# Fitting a helical minibinder to a DUF1307 protein

This site on a DUF1307 domain-containing protein from Erysipelotrichaceae poses a mixed chemical problem. Methionines, leucines and aromatic rings offer a greasy surface, while lysines and acidic residues nearby need water or polar partners. A binder has to accommodate both.

Target sequence: MKKFLAFACAAVLLAGCGSSEPKKETKTCSMEEAGMKMSIKMDAEDDVIKKMEMSYVFPGSMLGGDVSKLKEDDLKTMGDAVLSQLGIKEGEGIAAVFKADGKDLKATINIDLTKADTDILKKQFKMEGNTKNIKLSETVKSGEADGATCK

Starting binder, with 71 residues and two helices: SKEALDEAARGRALWEITVLQFRYYAERMLRALRAALRLVDRKAAEQGGGPPDFSPADVAEFARLLMAPDD

Modelled complex:
């Protein structure tokens, strides 16, 4: 078993090496509005957001039906159509998933700010300024000011 | 300083856009999904129950509803 401990220690050393490593932090800000739940999960290094995941939950009562009646393949095809109509091009650094969560619909959009096309981020997500220098602390501060819970 | 103000503005803008896109696109998506769910119920009744398949025409109508102007 010492062979596994040596391998695990090497992995830890690579992950936790020195104060010269970027400080990684993850925050999720969430709020509810009109019965819909939204959240944004943000992964940052040295307070600069690198990746984010936007999640939206739409209760079945708002849909007037049961989302579980939609087949997974139909949800995928409809989700692709939604992205196309919103002008969101899936590609390097941008992905989306639509699926049932019981009677509810859950939509998730993942963005890697280090890989996504800057022009797409500006045009489709209206990210003004330097999209590679958005601060986690300032985004959390704005969310909390609007009544979001950030953990 | 100007740099600190710029950083605050970028963080505020990201949050504000996330909320605005949520509100705008959620409404369009809900309209389209309501129509799709009603179609599912109709097709299930016509087929004697069971989960129906959406045709390419059904998916195209879903996409058209997403493009429709707001009322």
């Amino acid at each position: 078993m010492k062979k596994f401990l040596a391998f695990a220690c090497a992995a830890v050393l690579l992950a936790g090496c020195g104060s010269s490593e970027p400080k990684k932090e993850t925050k999720t800000c969430s709020m509810e509005e009109a019965g819909m739940k939204m959240s944004i999960k943000m992964d940052a290094e040295d307070d600069v957001i690198k990746k984010m995941e936007m999640s939206y939950v739409f209760p079945g009562s708002m849909l007037g039906g049961d989302v579980s009646k939609l087949k997974e393949d139909d949800l995928k095809t409809m989700g692709d159509a939604v992205l196309s109509q919103l002008g969101i091009k899936e590609g390097e650094g941008i992905a989306a998933v639509f699926k049932a969560d019981g009677k509810d619909l859950k939509a998730t959009i993942n963005i890697d700010l280090t890989k996504a096309d800057t022009d797409i981020l500006k045009k489709q997500f209206k990210m003004e300024g330097n999209t590679k220098n958005i601060k986690l602390s300032e985004t959390v501060k704005s969310g909390e000011a609007d009544g979001a819970t950030c953990k | 300083s100007k740099e600190a103000l710029d950083e605050a503005a970028r963080g505020r803008a990201l949050w504000e856009i996330t909320v605005l896109q949520f509100r705008y696109y959620a409404e369009r998506m809900l309209r389209a999904l309501r129509a799709a769910l009603r179609l599912v119920d109709r097709k299930a009744a016509e087929q004697g129950g069971g989960p129906p398949d959406f045709s390419p025409a059904d998916v195209a109508e879903f996409a058209r509803l997403l493009m429709a102007p707001d009322d």

All structures and shifts in binding described here come from computation, not measurement. Each mutant is made from, and compared with, the best design so far, called the incumbent.

## The helical faces

What does I17V do in the first helix? Predicted affinity is about the same. Valine, one carbon smaller than isoleucine, still rests against target Lys126 and also meets Phe125, so the extra carbon seems dispensable. The starting design remains the incumbent.

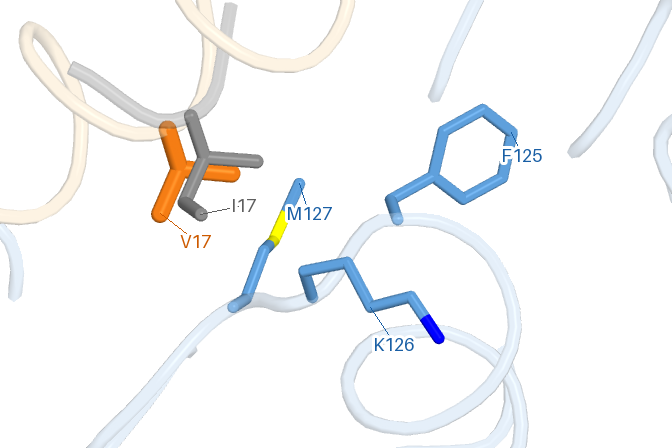
I17V, with the old side chain in gray, the new in orange, and target Phe125, Lys126 and Met127 in blue. The close-ups each come from a single predicted structure, whose polar contacts are dashed; the discussion ignores those that don't recur across predictions.

How does G11S+F62W, one change in each helix, fare? Predicted affinity decreases, and the mutant cannot be placed reliably. In the incumbent, Gly11 grazes target Ile134, Glu138, Thr139 and Ser142, while binder Phe62 lies against target Met78, Ala81 and Val82. Either larger side chain might crowd its neighbors.

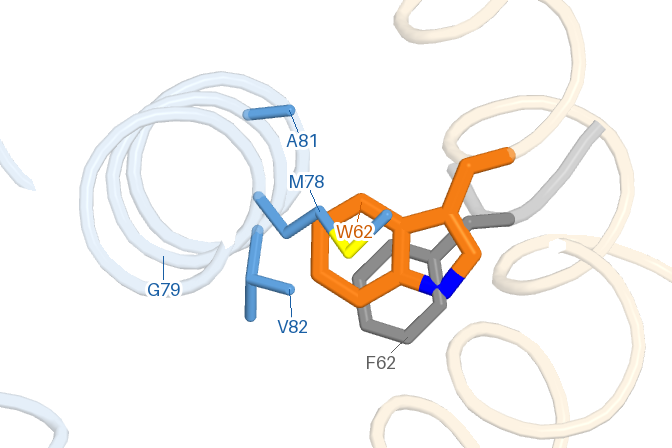
F62W beside target Met78, Ala81 and Val82.

What follows from R34Y, farther along the first helix? Predicted affinity holds steady, and the change is not kept. Arginine hydrogen-bonds to the backbone of target Met62 and leans on Leu63; tyrosine only brushes Leu63. That bond appears expendable, although a new one from binder Gly11 to target Thr139 may compensate.

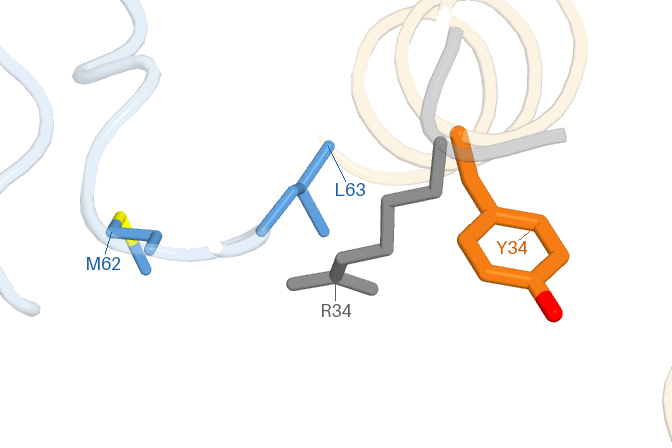
R34Y beside target Met62 and Leu63.

What if A26W+F62I enlarges one side chain and shrinks another? Predicted affinity is essentially unchanged, so the incumbent stays. Binder Trp26 keeps alanine's contact with target Phe58 but loses Met36. Binder Ile62 just reaches target Met78, giving up most of the ring's packing. The changes could be individually harmless or could offset each other.

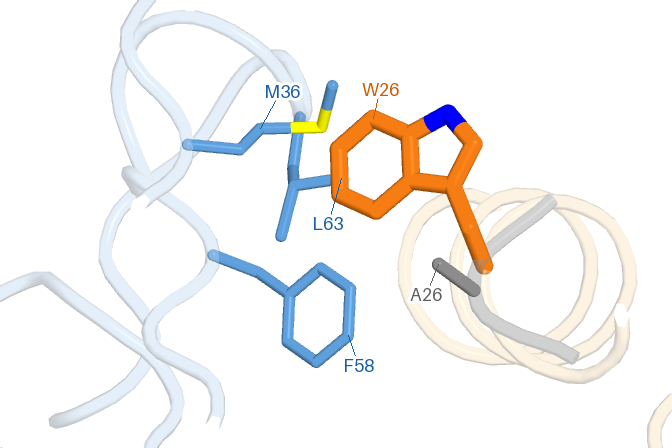
A26W among target Met36, Phe58 and Leu63.

Does A8E+M29L matter? Predicted affinity stays level, and neither change is retained. Binder Glu8 meets target Glu138 more fully than alanine does, but brings like charges together. Binder Leu29 preserves methionine's contacts with target Phe58 and Phe98, suggesting that these rings accept another hydrophobic partner of similar size.

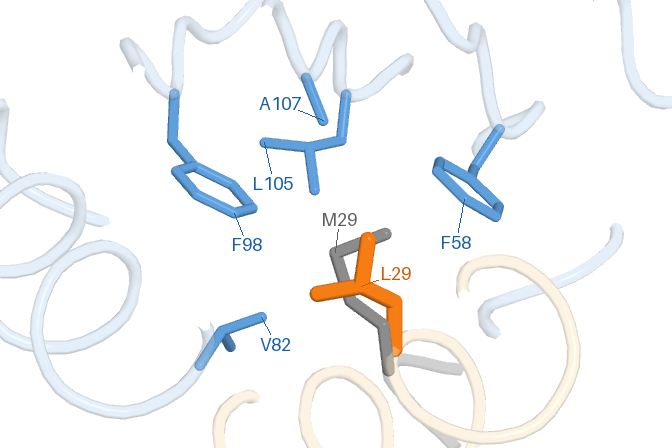
M29L among target Phe58, Val82, Phe98 and Leu105.

## The first helix near its amino end

What comes of A8I+G11K? Predicted affinity is lower, with no dependable model of the complex. The incumbent's Ala8 and Gly11 both sit lightly against target Glu138. Lysine may not fit where glycine approaches the target helix, though the isoleucine could also contribute.

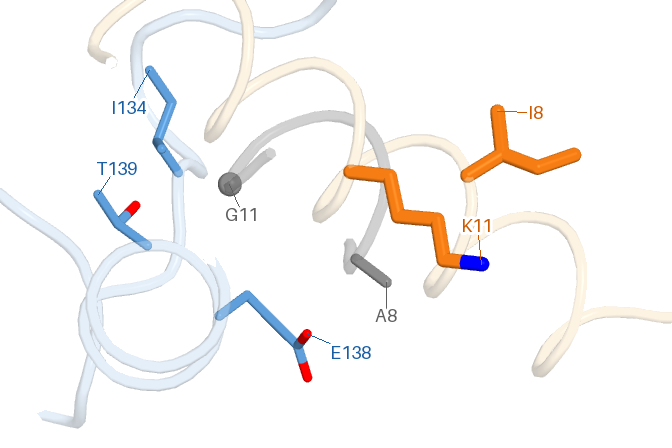
A8I+G11K laid onto the earlier design's pose, with target Ile134, Glu138 and Thr139.

How does the binder respond to W15F+F54P? Predicted affinity decreases sharply, and the binding geometry is uncertain. The incumbent's Trp15 nestles among target Cys29, Met31, Met38 and Ile40 and hydrogen-bonds to Asp146. Phenylalanine is smaller and lacks that donor. Proline also replaces the binder loop's Phe54, which touches target Asp74, so the loss cannot be assigned to one change.

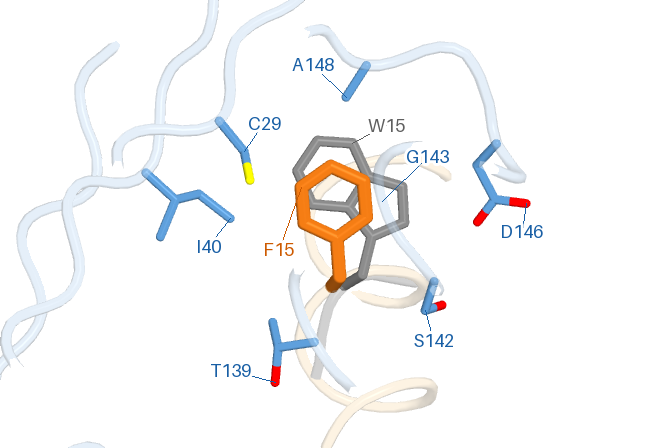
W15F with target Cys29, Ile40, Ser142 and Asp146.

And W15I+R34W? Predicted affinity is lower, and no trustworthy pose emerges. Isoleucine offers neither the broad ring of binder Trp15 nor its bond to target Asp146. Since binder Arg34 has already given way to an aromatic residue without cost, position 15 is the likelier cause.

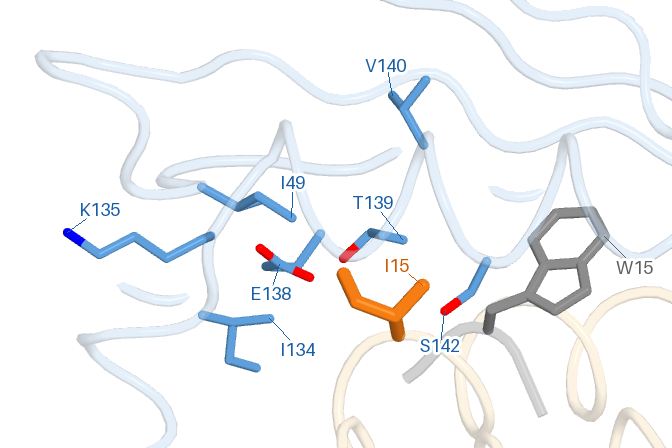
W15I overlaid on the earlier design's pose, with target Ile49, Ile134, Thr139 and Ser142.

## The first helix near its carboxyl end

What is the effect of L37Y? Predicted affinity decreases. Binder Leu37 fits against target Leu63, Gly65, Val67 and Leu70, a largely nonpolar patch. The mutant has no reliable pose, but a rigid ring tipped with a hydroxyl is plausibly too long or too polar there.

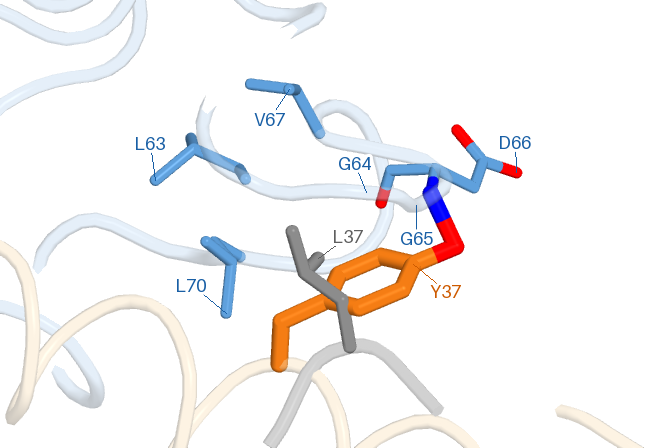
L37Y among target Leu63, Gly65, Val67 and Leu70.

What about D41Y, one turn onward? Predicted affinity is lower here too, and the mutant's placement is unresolved. Binder Asp41 forms a salt bridge with target Lys69. Neutral tyrosine cannot replace that attraction, and its bulk may add to the cost.

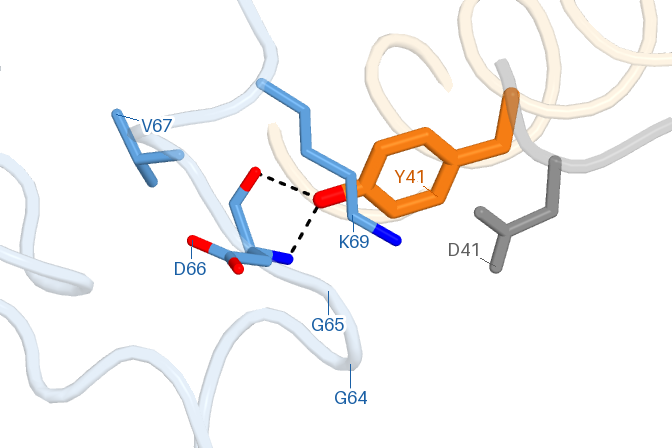
D41Y near target Gly65, Asp66 and Lys69.

Where does M29I+R34W leave the design? Predicted affinity is comparable, and the incumbent stands. Binder Ile29 retains target Phe58 and Phe98 as partners. Binder Trp34 lies against target Leu63 without arginine's hydrogen bond. This tolerance strengthens the inference that W15I is the costly half of W15I+R34W.

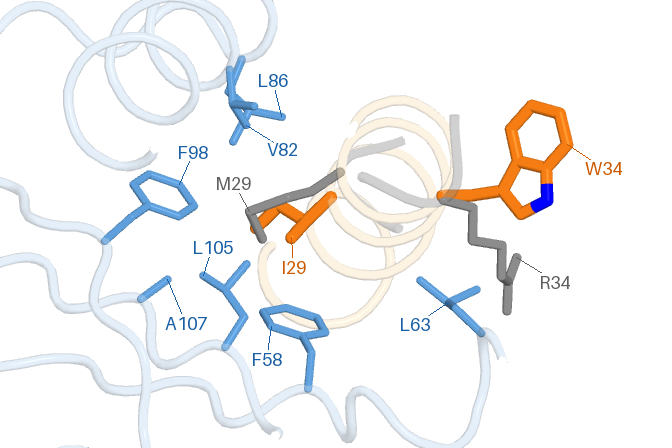
M29I+R34W with target Phe58, Leu63 and Phe98.

## Polar borders and neighboring helix positions

What happens when R12E reverses a charge in the first helix? Predicted affinity decreases, with no convincing pose. Binder Arg12 only skims target Glu138 and Ser142, but charges act beyond touching distance. Repulsion between the new glutamate and target Glu138 is a reasonable explanation.

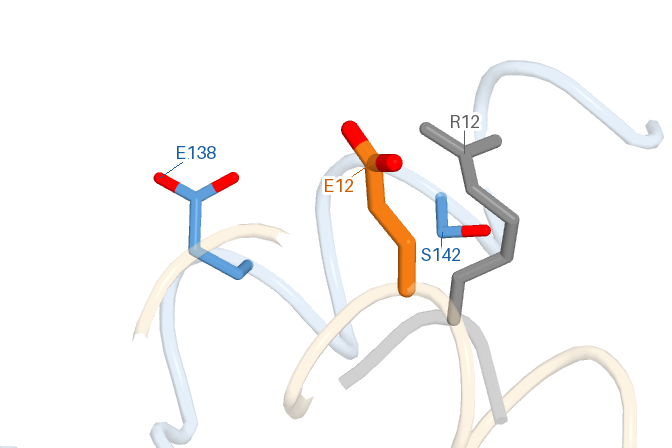
R12E near target Glu138 and Ser142.

How does E7A+M67H, at opposite ends of the binder, compare? Predicted affinity is higher, and this mutant becomes the incumbent. Binder Ala7 gives up glutamate's salt bridge to target Lys135, but gains a backbone-to-backbone hydrogen bond with it and a contact with Asn133. Nearby, binder Glu3 and Arg10 gain hydrogen bonds to target Asn133 and Asn130, respectively. Binder His67 touches target Gln85, as methionine does. A small residue at position 7 may let the target loop settle closer, though neither change is tested alone.

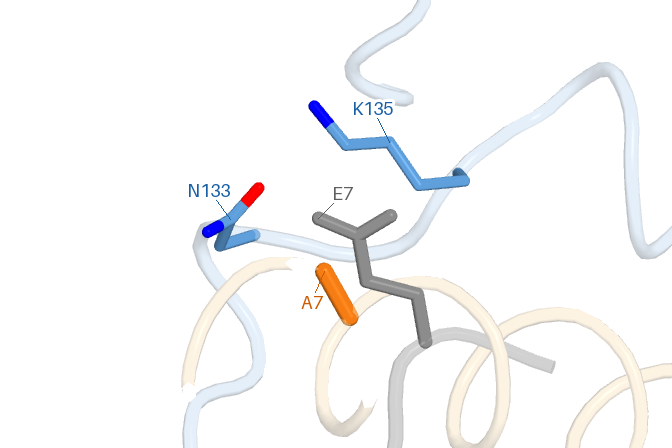
E7A beside target Asn133 and Lys135.

What does I17V+A32K do to this incumbent? Predicted affinity increases, and both changes carry forward. Binder Val17 keeps the contact with target Lys126. Binder position 32 switches from target Val82 to Gln85, whose amide suits a long polar partner. I17V alone is neutral in the starting design, which points toward lysine, although the background now differs.

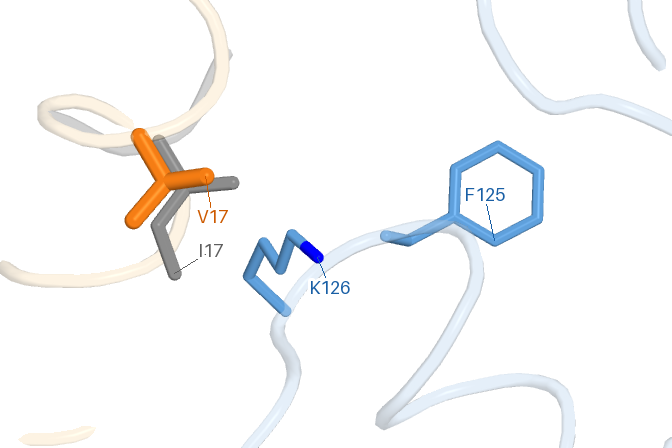
I17V beside target Phe125 and Lys126.

What results from G11S+F62K? Predicted affinity is much lower, the complex cannot be modelled with confidence, and both changes are dropped. The incumbent's Gly11 backbone hydrogen-bonds to target Thr139, an approach that serine might obstruct. Binder Phe62 now covers target Asp74, Thr77 and Met78, where lysine would supply no flat nonpolar face. Either change could be responsible.

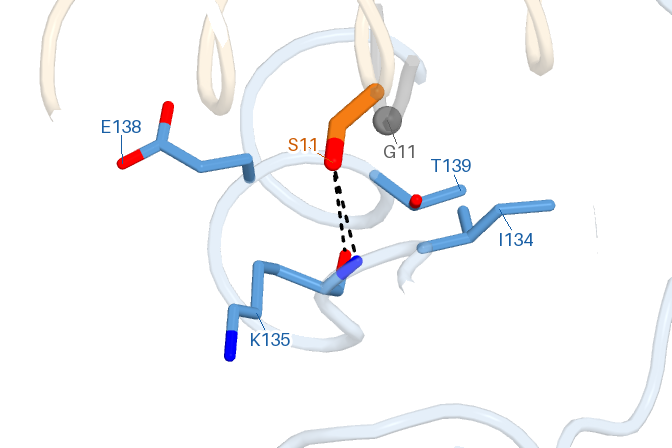
G11S with target Ile134, Lys135, Glu138 and Thr139.

What happens when E27P puts proline within the first helix? Predicted affinity increases greatly, and the change is kept. Glutamate hardly reaches target Met36, whereas proline sits against it. Binder Leu37 regains contact with target Gly65, while binder Lys32 loses its packing against target Gln85. A nonpolar ring should suit methionine, and proline might bend the helix usefully, but the contacts alone do not explain so large a gain.

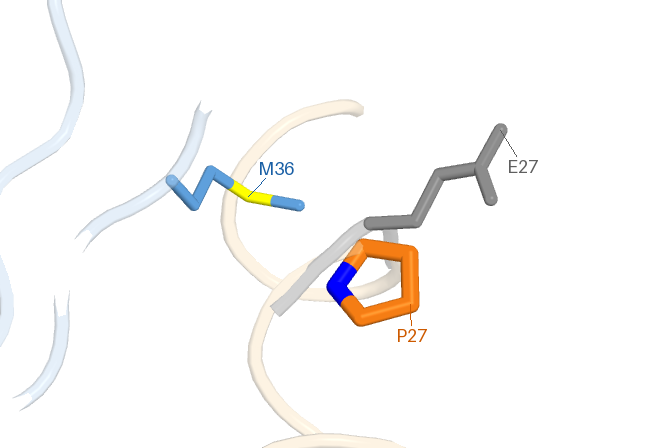
E27P beside target Met36.

## The whole interface

The best design overall carries E7A+I17V+E27P+A32K+M67H. Its modelled interface is confident, and its predicted affinity is far higher than that of the start.

Final sequence: SKEALDAAARGRALWEVTVLQFRYYAPRMLRKLRAALRLVDRKAAEQGGGPPDFSPADVAEFARLLHAPDD

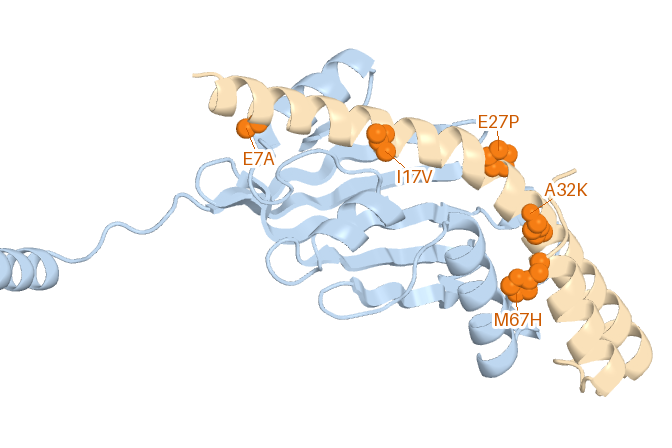
The final complex, with the target in pale blue, the binder in pale orange and side chains that differ from the start as orange spheres.

The predictions favor a long hydrophobic face on the binder's first helix, built from Leu14, Trp15, Phe22, Met29, Leu30, Leu33 and Leu37, with Phe62 and Leu66 contributing from the second. Tryptophan appears best at 15, where it supplies both bulk and a hydrogen bond, and leucine is preferred to tyrosine at 37. Proline is strongly favored over glutamate at 27. There is more freedom at 17, which accepts isoleucine or valine, at 29, which takes several medium hydrophobic side chains, and at 34, which tolerates aromatics.

Around that face, the predictions favor glycine at binder position 11, arginine at 12 and aspartate at 41. Alanine at 7, lysine at 32 and histidine at 67 are supported as parts of paired changes. They argue against an acid at 12 and tyrosine at 37 or 41. With less certainty, because the evidence comes from double mutants, they also argue against adding a side chain at 11 or shrinking the one at 15.